Changes to a minibinder against a SnoaL-like protein

The target is a SnoaL-like protein, or possibly one domain of it: MSTARTVTLEELTRALRDAWDADTCAPEDRPAWSPQNPARGQCITTVLVVHDFLGGELVRGEVHVGGQQVDYHWWNRLADGTEIDLTREQFGADELVTGRQMVERPTGPHRVEREYERLSTRVLDRLDAADDPKTR

The starting design is a 70-residue minibinder: MSFDIEDLTPEDLRQIVNFVIFGNPKISAKLLVRRFGLTPDQAEELLRKRLGGEPKYRRRIEEIVRYLRQ

A model of the two together, with the target as the first chain:
Amino acid sequence: MSTARTVTLEELTRALRDAWDADTCAPEDRPAWSPQNPARGQCITTVLVVHDFLGGELVRGEVHVGGQQVDYHWWNRLADGTEIDLTREQFGADELVTGRQMVERPTGPHRVEREYERLSTRVLDRLDAADDPKTR
Amino acid sequence: MSFDIEDLTPEDLRQIVNFVIFGNPKISAKLLVRRFGLTPDQAEELLRKRLGGEPKYRRRIEEIVRYLRQ
């Protein structure tokens, strides 16, 4: 049996960026999503997909506008301590991310379950397509 | 293709345990088949052989197996 193919962070990042759409962001962020900011609202679903492939911990910070917290922001910390924030680009200059707390991934259903499933399925489809042409 | 659990690397096993514990069961089934190249029967055998002895994983394994059989 062949060894399962390890997905690199670069390959996963490209698949994620190509898969982001209005229906893969958190429901409350869907009205603000656009092709010009494809990372908008994607942090929660993206960290779950990254965690599926690379493990580690989830990291949570706060988003502040005008000195007032308006939201949370999520990213990943890998087992070697590397922090990966693929969706940080979603924020404009007036949105400041502060703080960091390590959070373990919950094991039960969550409010973005459907969006996560869509994102994960699209990522798997894109990774499979990248691998498929072994006969090229 | 003949399947042998011992051909999986330690990293493969870590990833499998990770998404069994934390992942959505539907996605975990897809990962086993599509990324690890297992047939549905091989994936079920792997889960039961490596994780089936732990009562805390039993419900998760059955949920994943349900999707493997669809």

All structures and binding effects here are computed rather than measured, and may be mistaken.

The first mutant is D7Y/F19K, compared with the starting design as the reference. Binder Asp7 and Phe19 only graze target Met1 and Asp52, respectively. Applied to this binder, the pair is predicted to be very detrimental to binding. No reliable pose emerges, and the damage cannot be assigned to either change.

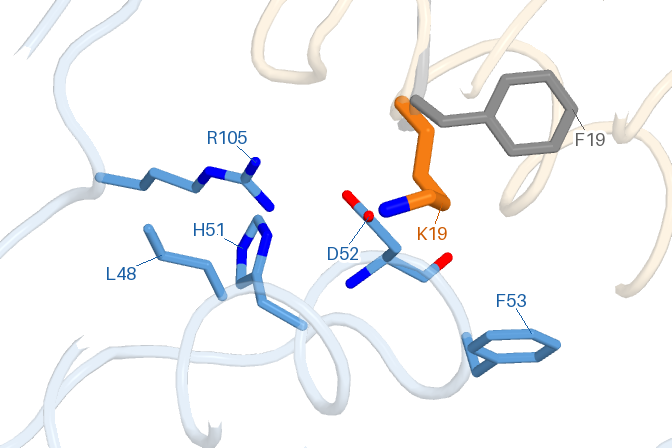
F19K laid onto the reference pose near target His51, Asp52 and Phe53, with the old side chain gray, the new one orange and target residues blue. Here and below, any dashes link polar atoms that lie close in one sampled model; the discussion ignores those that don't recur across predictions.

R34Y replaces a binder arginine that lies against target Leu124 and forms salt bridges with Asp125 and Asp128. It appears inconsequential for predicted binding. In a different pose, the tyrosine meets target Met1, Val7, Phe53, Leu124 and Leu127 and hydrogen-bonds to Asp128, perhaps making up for the lost charge pairs.

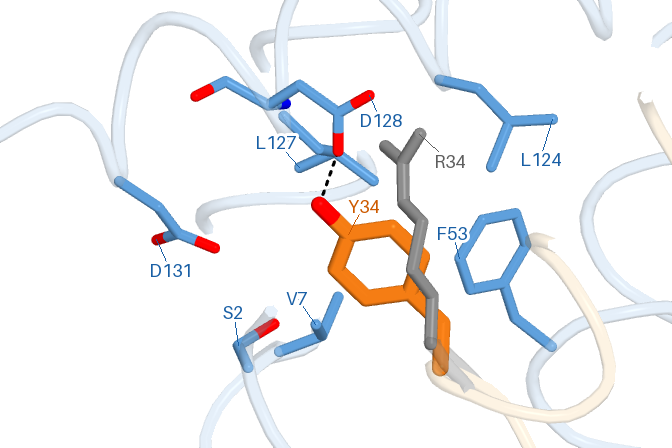
R34Y near target Phe53, Leu124, Leu127 and Asp128, with the old binder laid onto the new pose.

L31P changes a residue in the binder's second helix that rests on target Asp52, Phe53 and Leu124. Incorporating it is expected to reduce affinity. The pose shifts, and proline keeps only Leu124. It probably covers this largely hydrophobic patch less well, and it lacks the backbone NH that a helix needs.

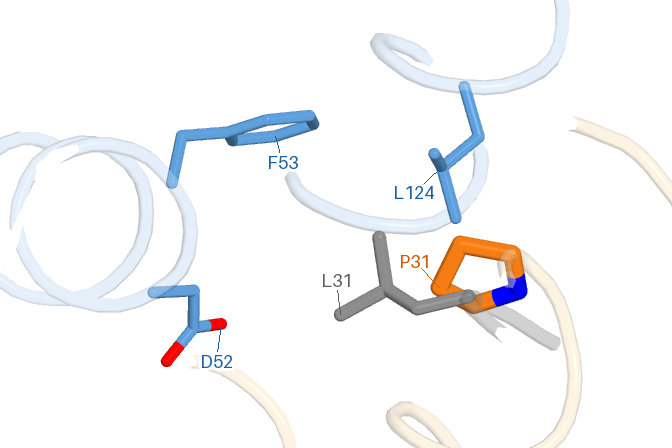
L31P beside target Asp52, Phe53 and Leu124.

F36M alters the binder ring that sits against target Ala4. With the reference as the baseline, it leaves predicted affinity about level. Methionine hardly reaches Ala4, suggesting that this contact contributes little here.

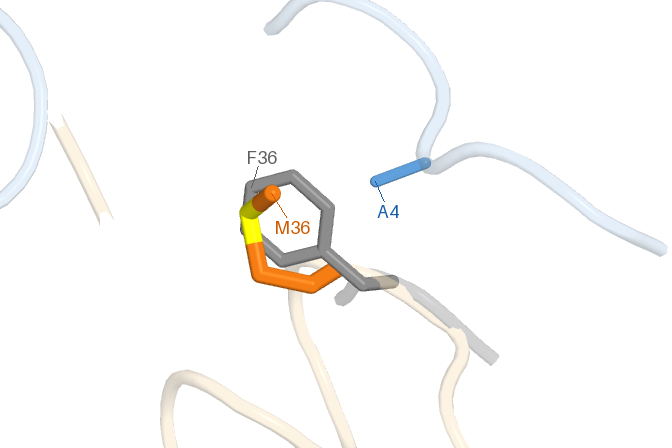
F36M beside target Ala4.

In G23W/K30Y, the binder's loop residue Gly23 starts in faint contact with target Asp52, Arg105 and Tyr116, while its Lys30 hydrogen-bonds to target Thr121 and touches Leu124. The pair is predicted to be detrimental to binding. The binder docks differently, with tryptophan against target His51, Asp52 and Arg105, and tyrosine against Leu124, Leu127 and Asp128, hydrogen-bonded to Asp131. Either ring may be too bulky for the original fit.

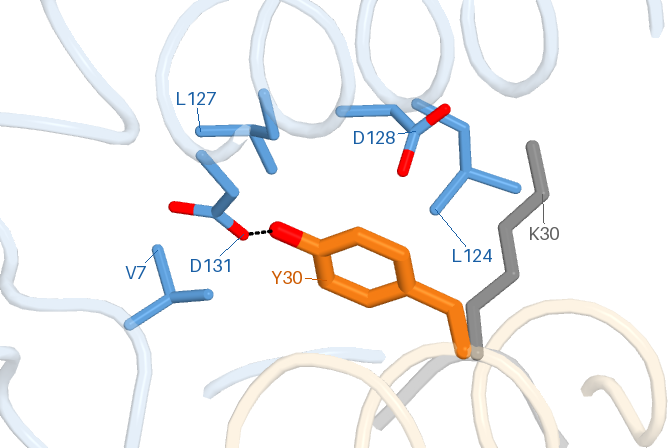
K30Y near target Leu124, Leu127, Asp128 and Asp131, with the old binder laid onto the new pose.

L8I/K30N changes the same lysine, along with binder Leu8, a loop residue with no lasting target contact. The pair appears to make little difference to predicted binding. Isoleucine also stays clear, and asparagine only brushes target Leu124. The hydrogen bond to Thr121 may be dispensable, or offset by new ones from binder Asp12 and Asn18.

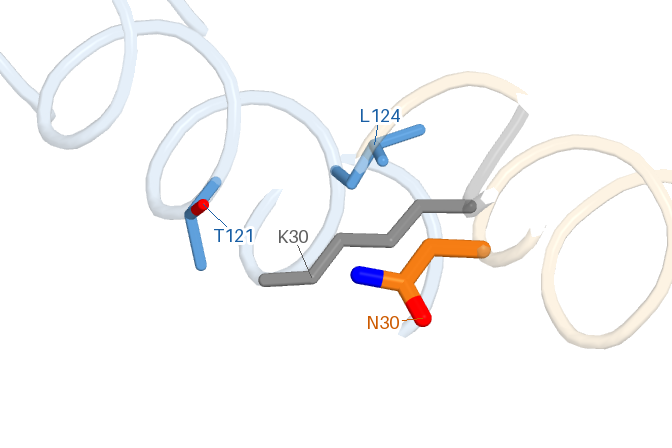
K30N beside target Thr121 and Leu124.

G23H changes the loop glycine alone, where it skims target Asp52, Arg105 and Tyr116. Incorporating it is expected to reduce affinity sharply. Histidine touches and hydrogen-bonds to Tyr116, but in a different pose. As with tryptophan, the loop may lack room for a ring.

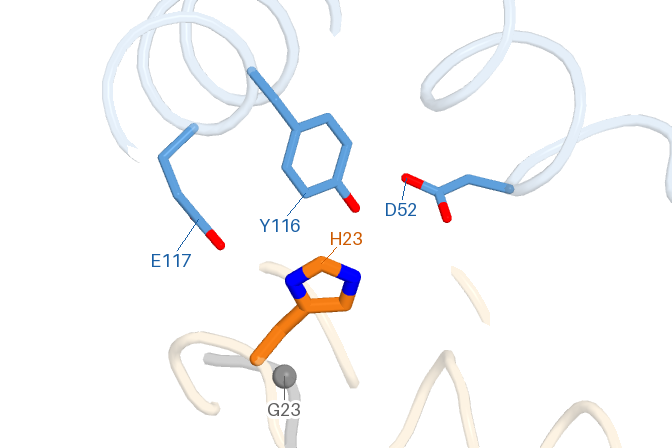
G23H near target Asp52, Tyr116 and Glu117, with the old binder laid onto the new pose.

D12W replaces an aspartate in the binder's first helix that scarcely reaches target Thr3 and Ala4. Against the reference, it keeps predicted affinity near baseline. Tryptophan spreads over target Ala4, Arg5 and Thr6, so simply covering this loop seems to earn little.

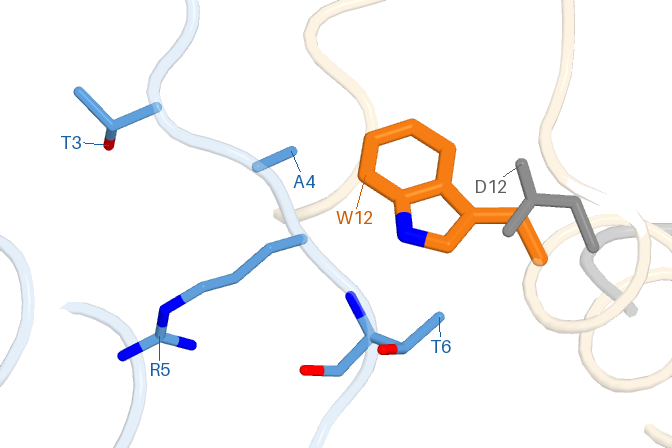
D12W beside target Thr3, Ala4, Arg5 and Thr6.

N18E changes the binder asparagine that hydrogen-bonds to the backbone of target His51. It is predicted to be detrimental to binding. The pose changes, leaving glutamate with only a glancing contact to target Thr107. A likely reason is that an amide can donate a hydrogen bond to a backbone carbonyl, whereas a carboxylate cannot.

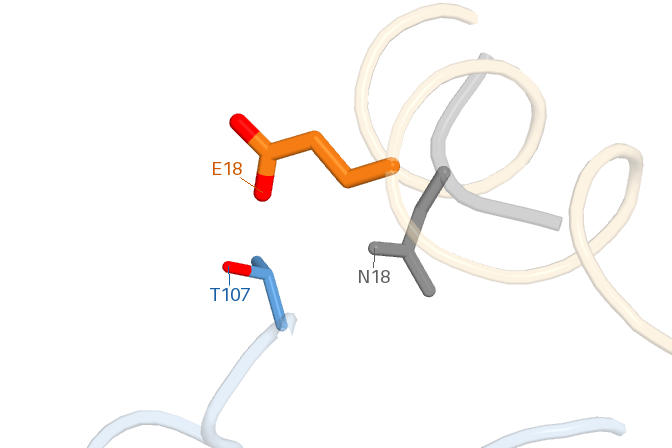
N18E near target Thr107, with the old binder laid onto the new pose.

In I21F/N24E, binder Ile21 starts by grazing target Thr107, while the binder's loop residue Asn24 hydrogen-bonds to target Glu113 and Glu117 and lies against Tyr116 and Glu117. The pair appears detrimental to predicted binding. Phenylalanine finds no stable partner. The new glutamate holds Tyr116, partly through a backbone hydrogen bond, but sits close to Glu113. Repulsion is plausible, though neither change is isolated.

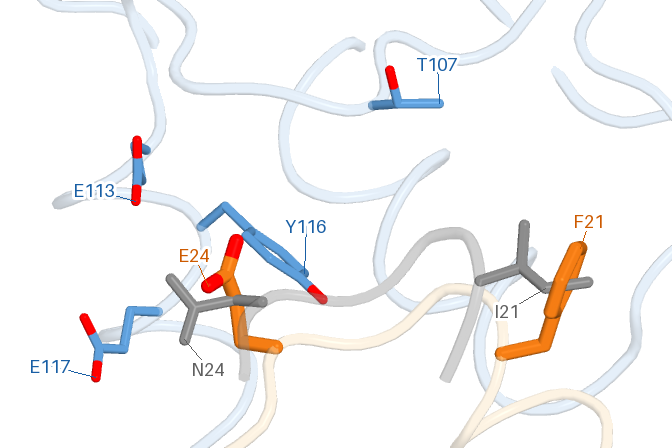
I21F/N24E beside target Thr107, Glu113, Tyr116 and Glu117.

N24I changes only that asparagine, the hydrogen-bond partner of target Glu113 and Glu117. Incorporating it is expected to boost affinity, and this mutant becomes the reference. Isoleucine nestles against target Glu113, Tyr116 and Glu117, so nonpolar contact with the ring and the glutamate stems may be worth more than exposed hydrogen bonds. The pose also shifts, and binder Arg34 trades its salt bridge with target Asp125 for one with Asp131.

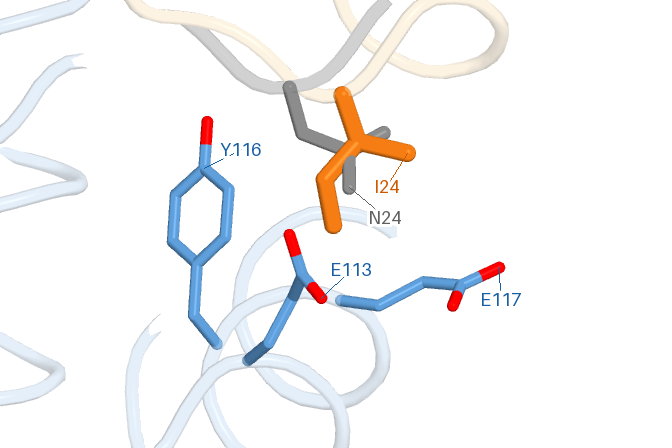
N24I beside target Glu113, Tyr116 and Glu117.

K30R replaces the binder lysine, which now touches only target Leu124. With the N24I reference as the baseline, it raises predicted affinity and is carried forward. Arginine keeps Leu124 and adds salt bridges to target Asp125 and Asp128. Its longer reach and broad charged tip probably suit this acidic helix face, where neither tyrosine nor asparagine could offer a positive charge.

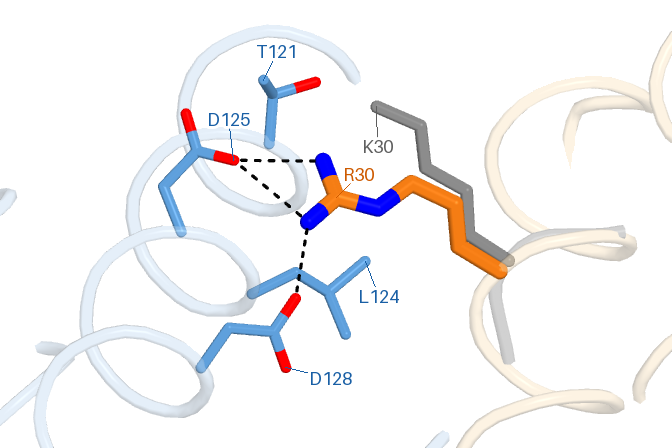
K30R beside target Thr121, Leu124, Asp125 and Asp128.

F19L changes the ring in the binder's first helix that lightly touches target Asp52. Applied to this binder, it is predicted to be detrimental to binding. Leucine makes fuller contact with Asp52, and although binder Arg35 loses target Thr6, other contacts are gained. The contacts do not explain the decline.

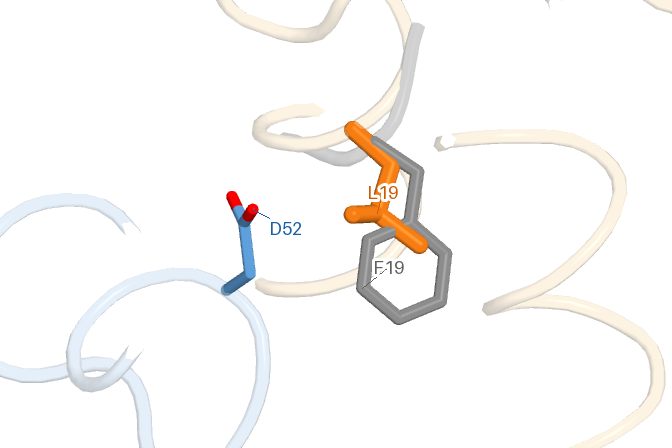
F19L beside target Asp52.

D12E/G23A changes binder Asp12, now without a consistent target contact, and Gly23, which just skirts target Tyr116. The pair appears beneficial to predicted binding, and both changes join the reference. In a shifted pose, glutamate lies along target Arg5 and Thr6 and forms a salt bridge with Arg5, alanine meets target Asp52, and binder Gln15 engages target Thr6 and Val7. The longer acid may reach Arg5 more easily, and a methyl group may fit where rings did not, but their shares cannot be separated.

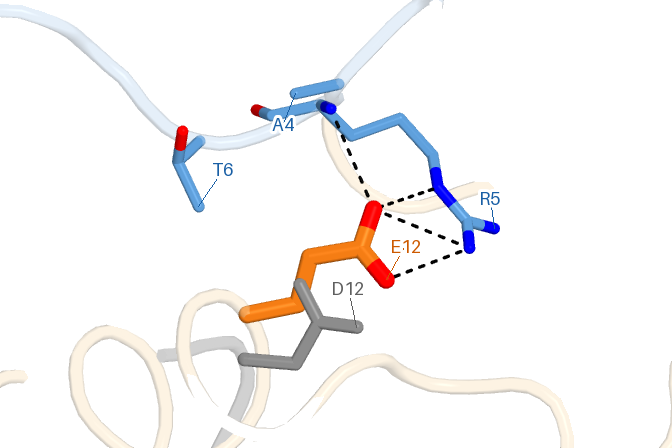
D12E near target Ala4, Arg5 and Thr6, with the old binder laid onto the new pose.

R35K/F36W changes neighbors in the binder's second helix. Arg35 now hydrogen-bonds to the backbone of target Arg5 and Thr6, touches Arg5 and Val7, and forms salt bridges with Glu11 and Asp131. Binder Phe36 rests on target Arg5 and Thr6. Incorporating the pair is expected to reduce affinity greatly. The pose shifts, and both new residues make only marginal contacts. Lysine probably cannot reproduce arginine's network, though tryptophan's bulk may also contribute.

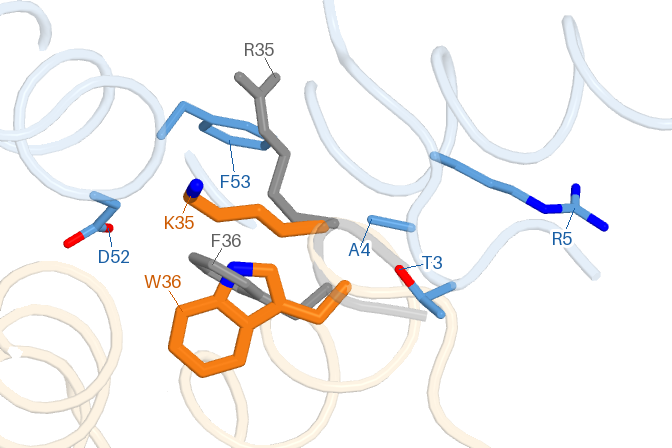
R35K/F36W near target Ala4, Arg5, Asp52 and Phe53, with the old binder laid onto the new pose.

E12R reverses the charge of the binder glutamate that touches target Thr6 and pairs with Arg5. Against the reference, it lowers predicted affinity steeply. The new arginine merely brushes target Ala4 and Thr6, and binder Gln15 loses Thr6 and Val7. Since uncharged tryptophan was tolerated earlier, repulsion from target Arg5 may compound the loss of the salt bridge.

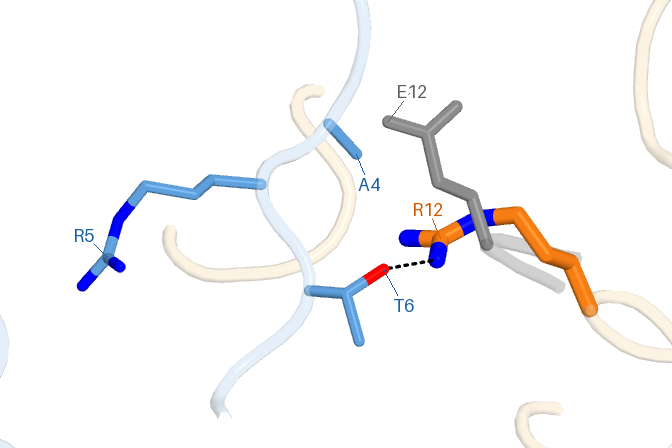
E12R beside target Ala4, Arg5 and Thr6.

L8Y/I27V changes binder Leu8, in slight contact with target Arg5, and binder Ile27, which lies against target Thr121 and Leu124. The pair is predicted to be very detrimental to binding. Tyrosine makes no lasting contact, valine touches target Ser120 instead, and binder Phe19 loses its backbone hydrogen bond to target Asp52. The shorter valine may fill its site poorly, but tyrosine could also be responsible.

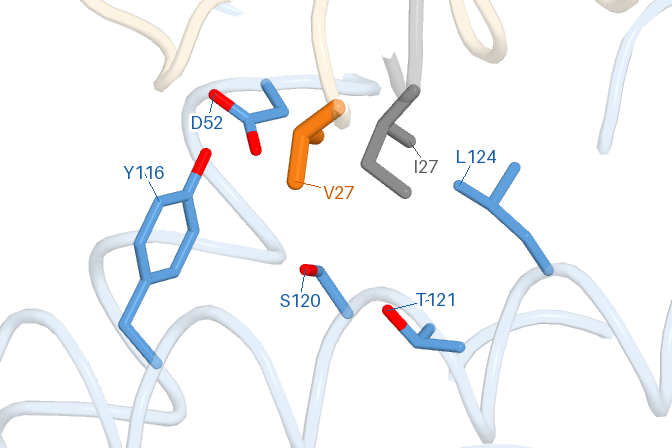
I27V beside target Ser120, Thr121 and Leu124.

The best design overall carries D12E/G23A/N24I/K30R. It is predicted to bind far better than the start, with a confidently modelled interface: MSFDIEDLTPEELRQIVNFVIFAIPKISARLLVRRFGLTPDQAEELLRKRLGGEPKYRRRIEEIVRYLRQ

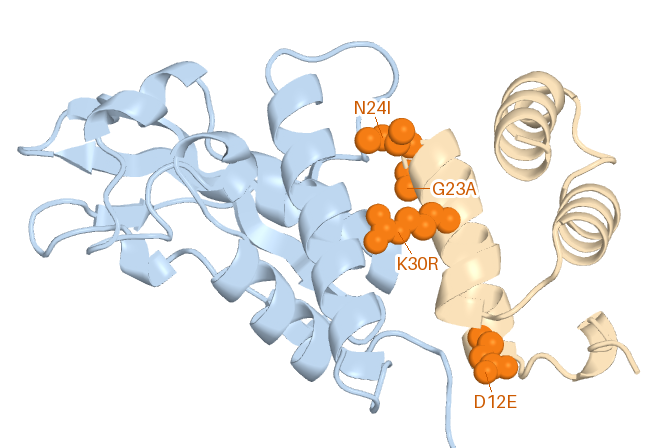
The whole final complex, with the target pale blue, the binder pale orange and side chains that differ from the start as orange spheres.

Against this target, the predictions favor matching charges at the edges of a largely nonpolar interface. Binder Arg30 and Arg34 face target Asp125 and Asp128, although tyrosine was tolerated at 34. Binder Arg35 ties the target's N-terminal loop to Glu11 and Asp131, while binder Glu12 pairs with target Arg5 and binder Gln15 holds Thr6, Val7 and Phe53. Aliphatic side chains suit binder positions 24, 27 and 31, which cover target Tyr116, Leu124 and Phe53, respectively. Around target His51 and Asp52, the models favor a hydrogen-bond donor at binder position 18, phenylalanine at 19 and a small residue at 23.

The predictions argue against a positive charge at binder position 12, an acid at 18, leucine at 19, a ring at 23 and proline at 31. Lysine at 19 or 35, glutamate at 24 and valine at 27 are also suspect, though each was tried only alongside another change.